The target is a four helix bundle protein from Bacteroidota: MAKIEKFEDLEIWNKSREICIDIETFFETTNLGKRFSMKDQMDRSSGSIMDNIAEGFERNGNREFVNFLSFSKGSCGELKSQLYRALDKNLISQSEFDNLSVKIELVKNKIGAFMKYLNSTEIKGLKFNNKQ

The starting binder is a nanobody, numbered sequentially along its chain: EVQLLESGGGEVQPGGSLRLSCAASGFTISDRNTSWYRQAPGKQREWVSTISYSGRTIYAESVKGRFTISRDNAKNTLYLQMSSLRAEDTAVYYCAAGGPRHTLPTKADYWGQGTLVTVKP

Computed backbone of the complex, before any changes:
């Protein structure tokens, strides 16, 4: 049973990092990388998922963590919408869209479940060990 | 050169309302996260609210439900509508902007000069 001592220990952070790596791969291997406005938007949306998980973790306290996790979850929605636009512009394939869309939905759902967990444990002060 | 200029501060009674404005120049306001911070006398500056480059909003818990951040992209202006004001809201309020690629709503590289809000009984 691993302790959660730092944000790198969180599954949701690690999964969001995988999404950021996949997005960078799209920039390097598809015509998406040549559409600079859309590249910038998608780079910022994907990074926002990952970075706001870390920010929420460092702020201590479940309420503040949930606040920033909610923002990360919204960024999952933004990124998925941008993937639809990339698909519709023929910048990525249907297969590339499907693969990453599944990963985004998984991370979004895990963030939501983690928020629910944090809200349910706030009453007794049950926390990850990082509160110490 | 990035510049931020706040206005709209003043004295208000408890329970009252004020609207702060921040005129931005040197960048397009919708390209960055833009924020309000405040600093009460003798306290550290604290984050209040951010509107992201994409238009999503996030609030500090102490102001949720009472403050609303918004912007007018055509006027390149950020706003803070404050309502149900309390004595503890007395502070200098600062407009702030993140760098061009920043993803964190609480990271700010550029600051205005501030506008004073005083809530008096």
């Amino acid at each position: 049973m691993a302790k959660i001592e730092k944000f790198e220990d969180l599954e949701i952070w690690n999964k969001s990092r995988e999404i950021c790596i996949d997005i960078e791969t799209f920039f390097e291997t598809t015509n998406l990388g040549k559409r600079f406005s859309m590249k910038d938007q998608m780079d910022r949306s994907s990074g926002s998922i990952m970075d706001n998980i870390a920010e929420g973790f460092e702020r201590n306290g479940n309420r503040e963590f949930v606040n920033f996790l909610s923002f990360s979850k919204g960024s999952c929605g933004e990124l998925k919408s941008q993937l639809y636009r990339a698909l519709d512009k023929n910048l990525i394939s249907q297969s590339e869209f499907d693969n990453l869309s599944v990963k985004i939905e998984l991370v979004k759902n895990k963030i939501g479940a983690f928020m629910k967990y944090l809200n349910s444990t706030e009453i007794k002060g049950l926390k990850f060990n990082n509160k110490q | 050169e990035v510049q931020l200029l706040e206005s709209g501060g003043g004295e208000v009674q408890p329970g009252g309302s004020l609207r702060l404005s921040c005129a931005a120049s040197g960048f397009t306001i919708s390209d960055r996260n833009t924020s309000w911070y405040r600093q009460a006398p003798g306290k550290q500056r604290e984050w209040v609210s951010t509107i992201s480059y994409s238009g999503r909003t996030i609030y500090a818990e102490s102001v949720k439900g009472r403050f609303t951040i918004s912007r007018d992209n055509a006027k390149n202006t950020l706003y803070l509508q404050m309502s149900s004001l309390r004595a503890e809201d007395t502070a200098v309020y600062y407009c702030a902007a993140g760098g061009p690629r920043h993803t964190l709503p609480t990271k700010a590289d550029y600051w205005g000069q501030g506008t004073l809000v005083t809530v008096k009984p």

Every structure and binding outcome described here is computed rather than measured.

Do Ser52→His in the binder's CDR2 and His102→Ser and Thr103→Phe in its CDR3 together improve, impair or maintain binding?

Result: They are predicted to impair it severely. Thr103 originally rests against target Arg44, Gly47 and Ser48 and hydrogen-bonds to Asp51, while binder Ser52 only grazes target Phe71 and binder His102 has no consistent partner. The variant cannot be placed reliably on the target, so no single replacement can be blamed. The starting design remains the current lead.

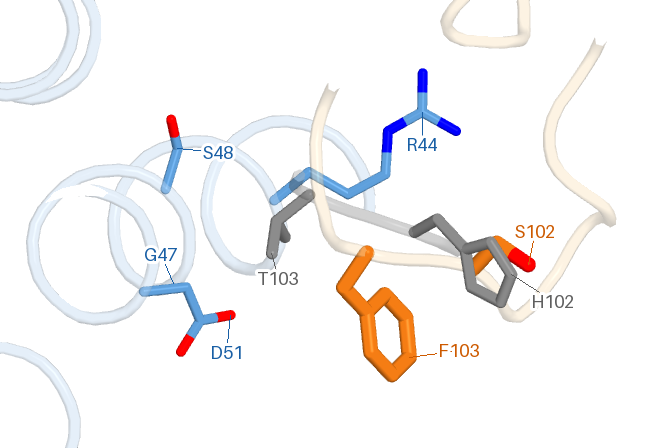
Thr103→Phe and His102→Ser are overlaid on the earlier pose near target Arg44, Gly47, Ser48 and Asp51, with old side chains gray, new ones orange and target residues blue. In every panel, a dashed line is a polar contact in that particular model; the text goes by what most predictions agree on, which may be fewer bonds.

Is the Ser54→Lys variant, altered in CDR2, a stronger binder?

Result: No, it is predicted to be much weaker. Ser54 hydrogen-bonds to target Glu78. Lysine would complement that charge but may be too long for the space, although without a dependable bound structure the cause is uncertain.

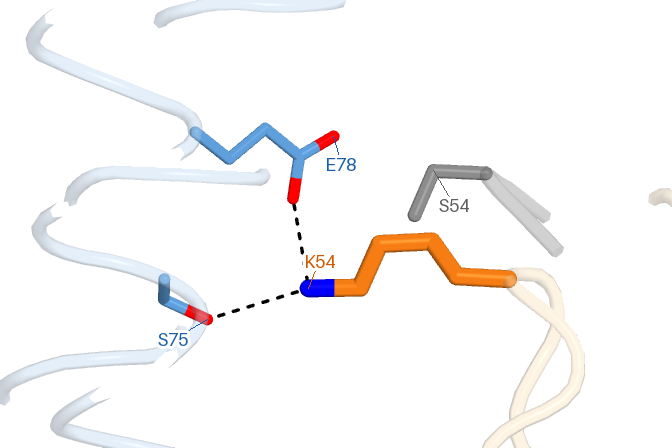
Ser54→Lys is shown with target Ser75 and Glu78.

Is there any binding penalty from Pro105→Leu in CDR3?

Result: None; it brings a large predicted bonus. Proline contacts only target Phe68, whereas leucine lies against Asn52, Phe68 and Phe71 and makes a backbone hydrogen bond to target Glu55. The longer hydrophobic side chain probably covers the aromatic pair better, and replacing proline frees a backbone NH for bonding. Despite some lost CDR2 contacts, this variant becomes the current lead.

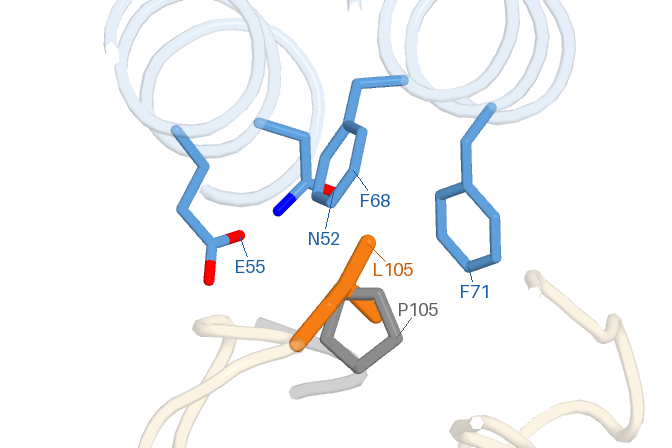
Pro105→Leu is shown with target Asn52, Glu55, Phe68 and Phe71.

Suppose Thr103→Asn, Leu104→Gly and Leu105→Met were present in CDR3. Would the nanobody become a poorer binder?

Result: Yes, a far poorer one in the prediction. Asn103 stays against target Arg44, Gly47 and Ser48 but lacks the hydrogen bonds that Thr103 makes to target Asp51 and Asn52. Gly104 gives up packing against target Glu55, and Met105 keeps target Phe71 but loses Phe68. Any of these losses could contribute.

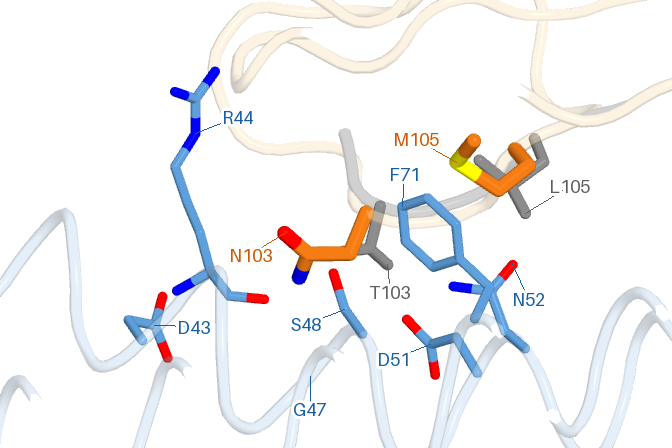
Thr103→Asn and Leu105→Met are shown with target residues including Arg44, Asp51, Asn52 and Phe71.

Would Leu104→Gly alone leave the nanobody binding any differently from the current lead?

Result: No, predicted binding is essentially the same. Leucine leans on target Glu55, while glycine only brushes Asp51, Asn52 and Glu55. That packing seems dispensable, or is offset by a new salt bridge from binder Arg101 to target Asp43 and a backbone hydrogen bond from binder Leu105 to target Asn52. The current lead keeps Leu104.

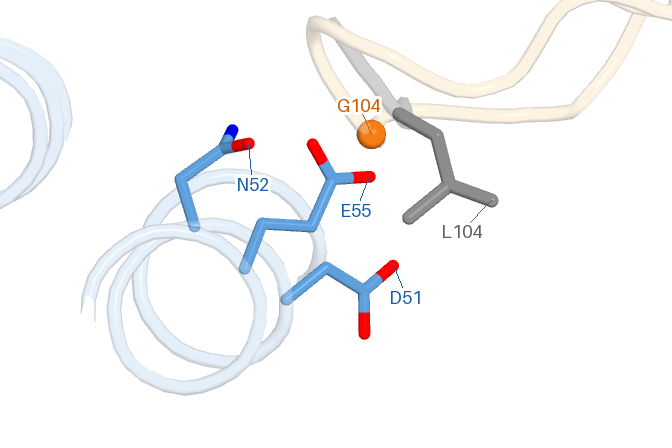
Leu104→Gly is shown with target Asp51, Asn52 and Glu55.

Does Thr103→Phe on its own improve, impair or maintain binding?

Result: It is expected to impair binding greatly. Phenylalanine retains only the contact with target Arg44, losing threonine's packing against Gly47 and Ser48 and its hydrogen bonds to Asp51 and Asn52. With these binder neighbours around it, the ring apparently cannot settle against the helix.

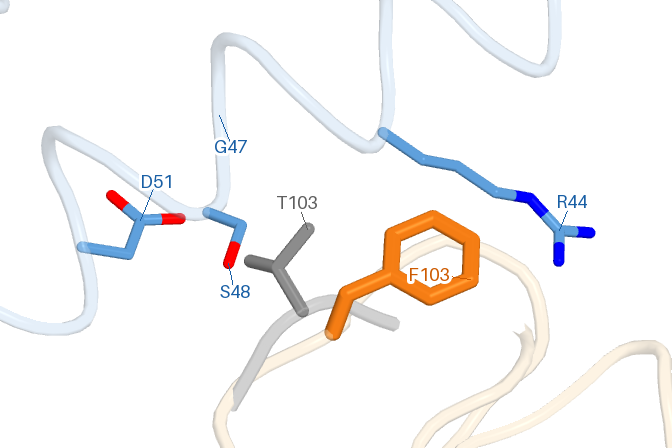
Thr103→Phe is shown with target Arg44, Gly47, Ser48 and Asp51.

Is the Gly98→Pro variant, altered in CDR3, a stronger binder?

Result: No, it is modelled as weaker. Neither residue makes lasting contact with the target, but binder Thr103 loses its packing against target Ser48. Proline restricts the backbone and may shift this version of the loop unfavorably.

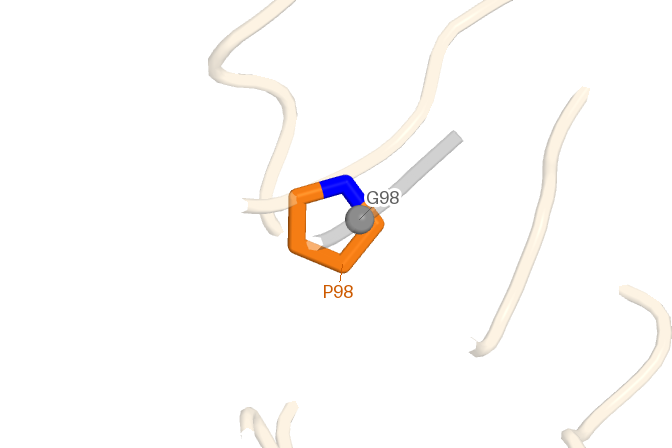
Gly98→Pro is shown with no target residue close enough to draw.

Is there any binding penalty from Thr106→Asn in CDR3?

Result: Yes, a large predicted penalty. Threonine hydrogen-bonds to target Glu55 through both side chain and backbone, and also touches target Phe68. Asparagine keeps a side-chain bond to Glu55, but the Phe68 contact disappears, as do the backbone bonds to Glu55 from binder positions 105 and 106. Threonine's hydroxyl and methyl groups seem well matched to this boundary between acidic and aromatic surfaces.

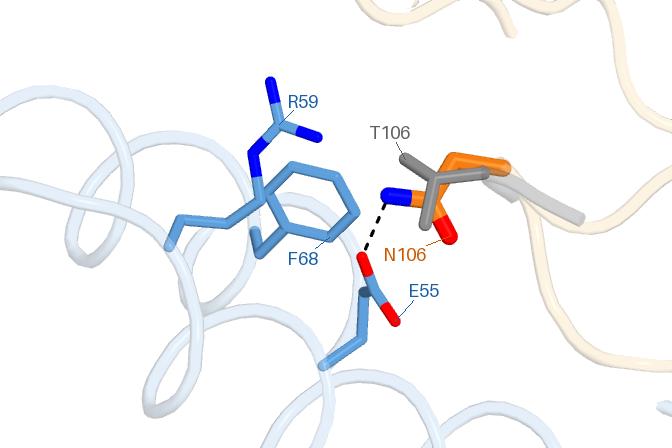
Thr106→Asn is shown with target Glu55, Arg59 and Phe68.

Suppose Thr103→Ser were present. Would the nanobody become a poorer binder?

Result: Yes, it is predicted to be poorer. Serine preserves the hydrogen bond to target Asp51 but loses the packing against Arg44, Gly47 and Ser48 and the backbone bond to Asn52. Since serine lacks only a methyl group, nonpolar contact with this stretch of helix appears to matter.

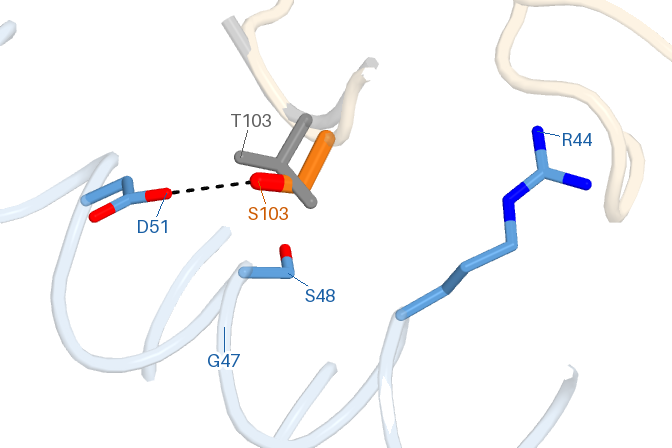
Thr103→Ser is shown with target Arg44, Gly47, Ser48 and Asp51.

Would Leu104→Ile leave the nanobody binding any differently from the current lead?

Result: Yes, it is expected to bind more weakly. Isoleucine touches target Asp51 as well as Glu55, and binder Leu105 gains a backbone bond to target Asn52. However, binder Leu105 and Thr106 both lose their backbone bonds to Glu55. Branching close to the main chain may distort the loop.

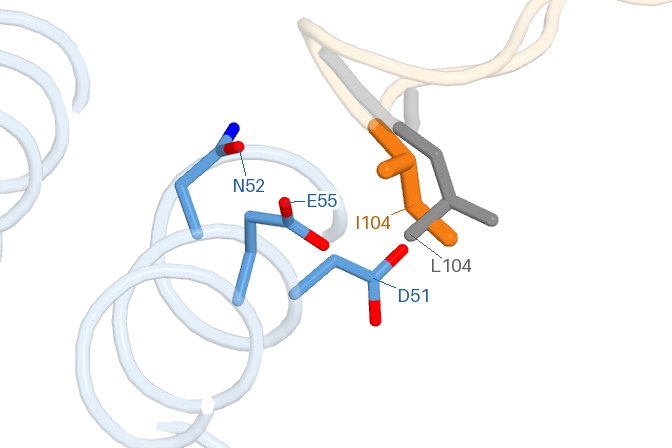
Leu104→Ile is shown with target Asp51, Asn52 and Glu55.

Does Tyr59→Asn in CDR2 improve, impair or maintain binding?

Result: It is predicted to maintain it. Both residues merely skim target Asn67, suggesting that this side chain contributes little to the interface. The current lead keeps Tyr59.

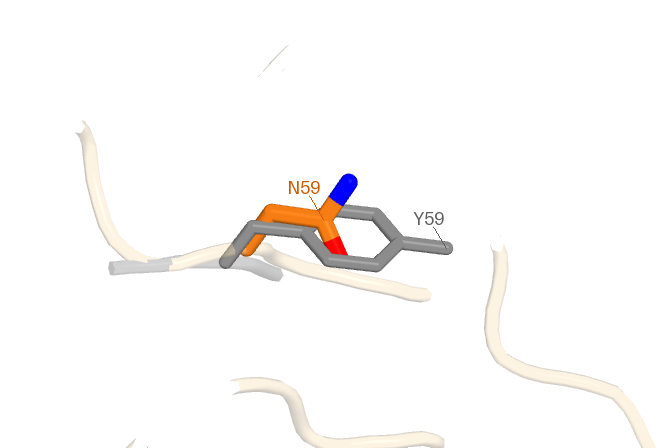
Tyr59→Asn is shown with no target residue near enough to include.

Is the variant combining Ser52→His, Thr103→Phe and Leu104→Gly a stronger binder?

Result: Yes, it is predicted to be stronger, and it becomes the current lead. His52 keeps serine's contact with target Phe71 and adds a hydrogen bond to Ser48. Phe103 lies across target Asp43, Arg44, Gly47 and Ser48, with its backbone bonding to Asp51 and Asn52, while Gly104 hardly meets the target. Elsewhere, binder Tyr53 gains contacts with target Ser48 and Glu78, and binder Arg56 loses those with target Gly74 and Ser75.

Phe103 alone is very damaging, so its surroundings evidently matter. Glycine may give the loop freedom to seat the ring, but the gain cannot be assigned to any one replacement.

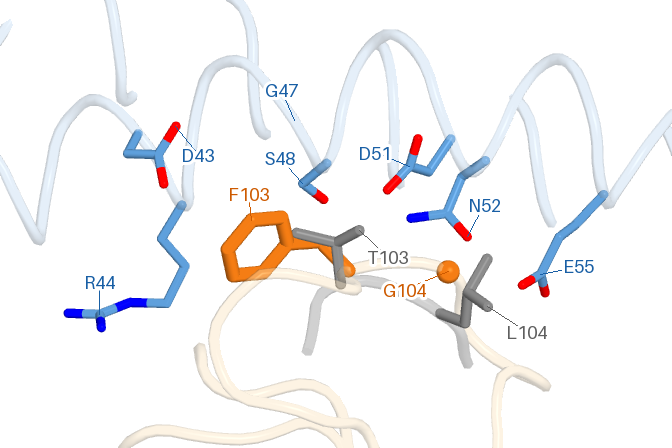
Thr103→Phe and Leu104→Gly are shown with target Asp43, Arg44, Gly47, Ser48, Asp51, Asn52 and Glu55.

Is there any binding penalty from Tyr53→Glu in CDR2?

Result: Yes, the prediction shows a penalty. Tyrosine rests against target Arg44, Ser48 and Glu78, hydrogen-bonding to Glu78 and the Arg44 backbone. Glutamate trades these for a salt bridge with Arg44, and binder His52 loses its bond to Ser48. The charge pair apparently cannot make up for the ring's broad contact.

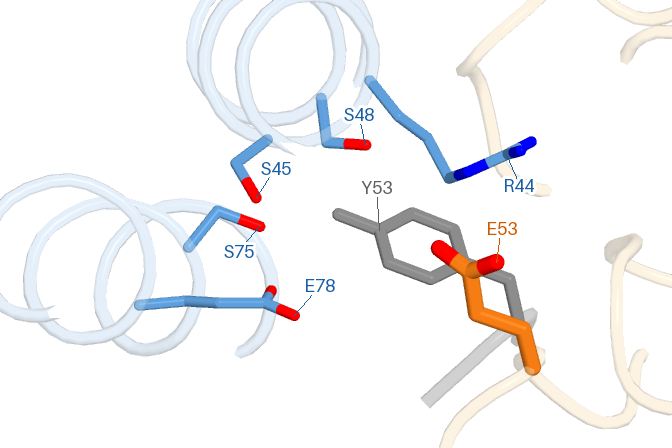
Tyr53→Glu is shown with target Arg44, Ser45, Ser48, Ser75 and Glu78.

Suppose Ile29→Leu were present in CDR1. Would the nanobody become a poorer binder?

Result: Yes, it is modelled as poorer. Neither residue consistently touches the target. Target Asp43 loses contact with binder Phe103 and pairs with binder Arg101, but this exchange does not explain the decline.

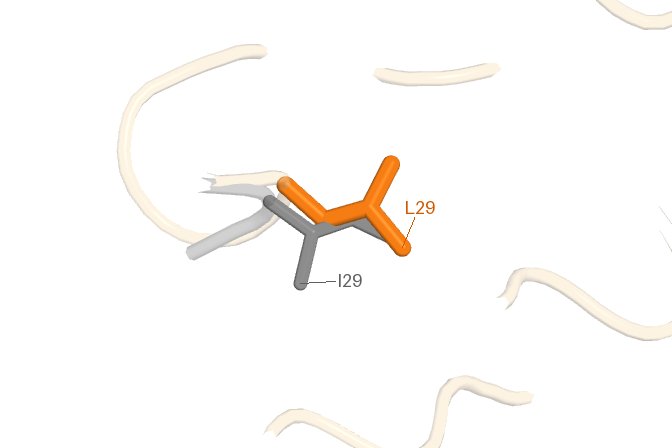
Ile29→Leu is shown with no target residue close enough to draw.

Would Arg56→Lys in CDR2 leave the nanobody binding any differently from the current lead?

Result: Yes, it is predicted to bind more weakly. Both residues lie against target Phe71, but only arginine hydrogen-bonds to the side chain and backbone of target Ser70. The charge is unchanged, so the reach and multiple donors of arginine's guanidinium group probably make the difference.

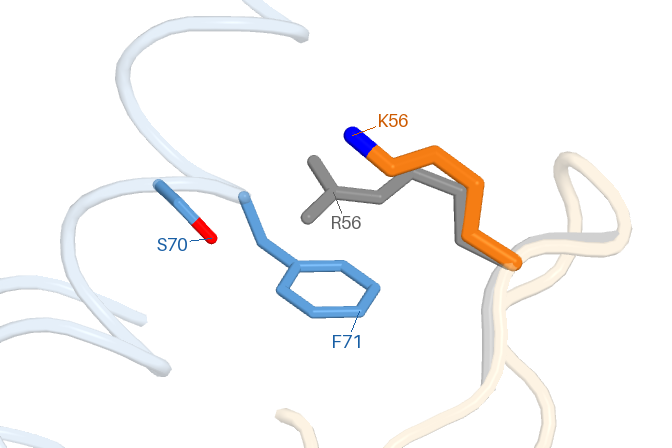
Arg56→Lys is shown with target Ser70 and Phe71.

Does Gly98→Pro, now made alongside His52, Phe103 and Gly104, improve, impair or maintain binding?

Result: It is expected to improve binding, and it joins the current lead. Position 98 still has no stable target partner. Binder Asp31 gains a salt bridge with target Arg44, and binder Arg101 gains one with target Asp43, which Phe103 no longer touches. The same replacement is harmful in the earlier loop, so proline's rigidity may support a shape that suits only the remodelled one.

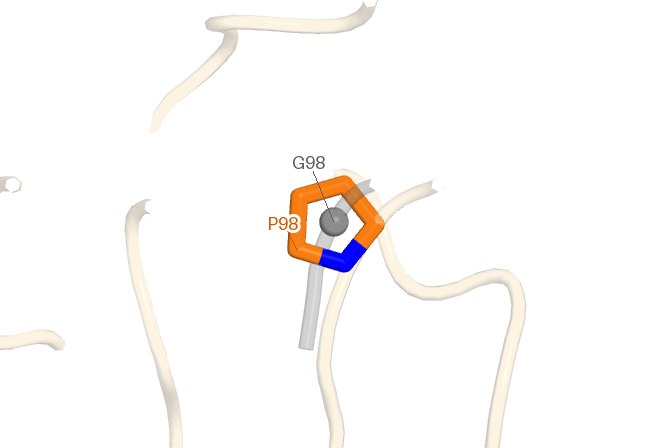
Gly98→Pro is shown with no target residue near enough to include.

Is the Tyr53→Asn variant a stronger binder?

Result: No, it is predicted to be far weaker. Asparagine scarcely reaches target Arg44 and loses tyrosine's contacts with Ser48 and Glu78. The salt bridge from binder Asp31 to Arg44 and the hydrogen bond from binder His52 to Ser48 also vanish. As with glutamate, a smaller polar residue seems unable to fill the ring's place or support its neighbours.

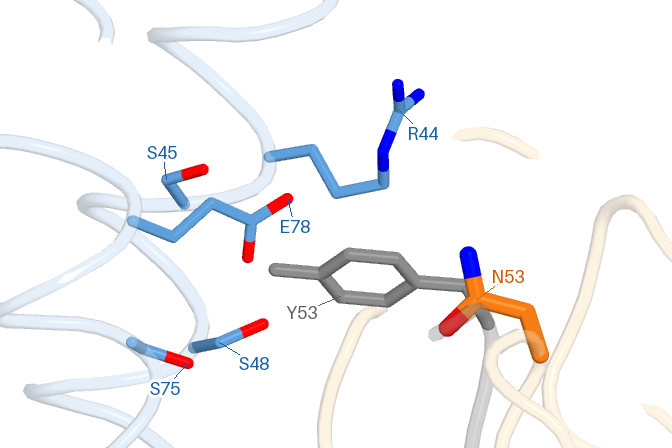
Tyr53→Asn is shown with target Arg44, Ser45, Ser48, Ser75 and Glu78.

The best design overall carries Ser52→His, Gly98→Pro, Thr103→Phe, Leu104→Gly and Pro105→Leu. Its interface is confidently modelled, and it is predicted to bind far better than the starting nanobody.

Its sequence is: EVQLLESGGGEVQPGGSLRLSCAASGFTISDRNTSWYRQAPGKQREWVSTIHYSGRTIYAESVKGRFTISRDNAKNTLYLQMSSLRAEDTAVYYCAAPGPRHFGLTKADYWGQGTLVTVKP

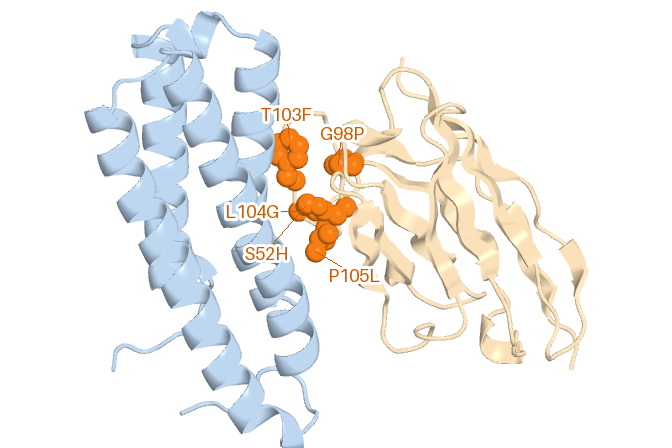
The final complex shows the target in pale blue and the binder in pale orange, with side chains that differ from the start as orange spheres.

Against this target, the predictions favor a CDR3 that combines close packing with backbone hydrogen bonds. Binder Leu105 covers target Phe68 and Phe71, while binder Thr106 spans Phe68 and target Glu55. Binder position 103 needs to cover the target helix around Gly47 while bonding to Asp51 and Asn52. Threonine does this, and phenylalanine is favored only in designs that also carry His52, Gly104 and Leu105, the same setting in which Pro98 helps. In CDR2, the predictions favor tyrosine at 53 to span target Arg44, Ser48 and Glu78, a small serine at 54, and arginine at 56 to bond with target Ser70.

They disfavor smaller polar residues at binder position 53, lysine at 54 or 56, serine at 103 and leucine at 29. They also disfavor replacements such as Ile104 and Asn106, which cost the loop backbone hydrogen bonds to target Glu55.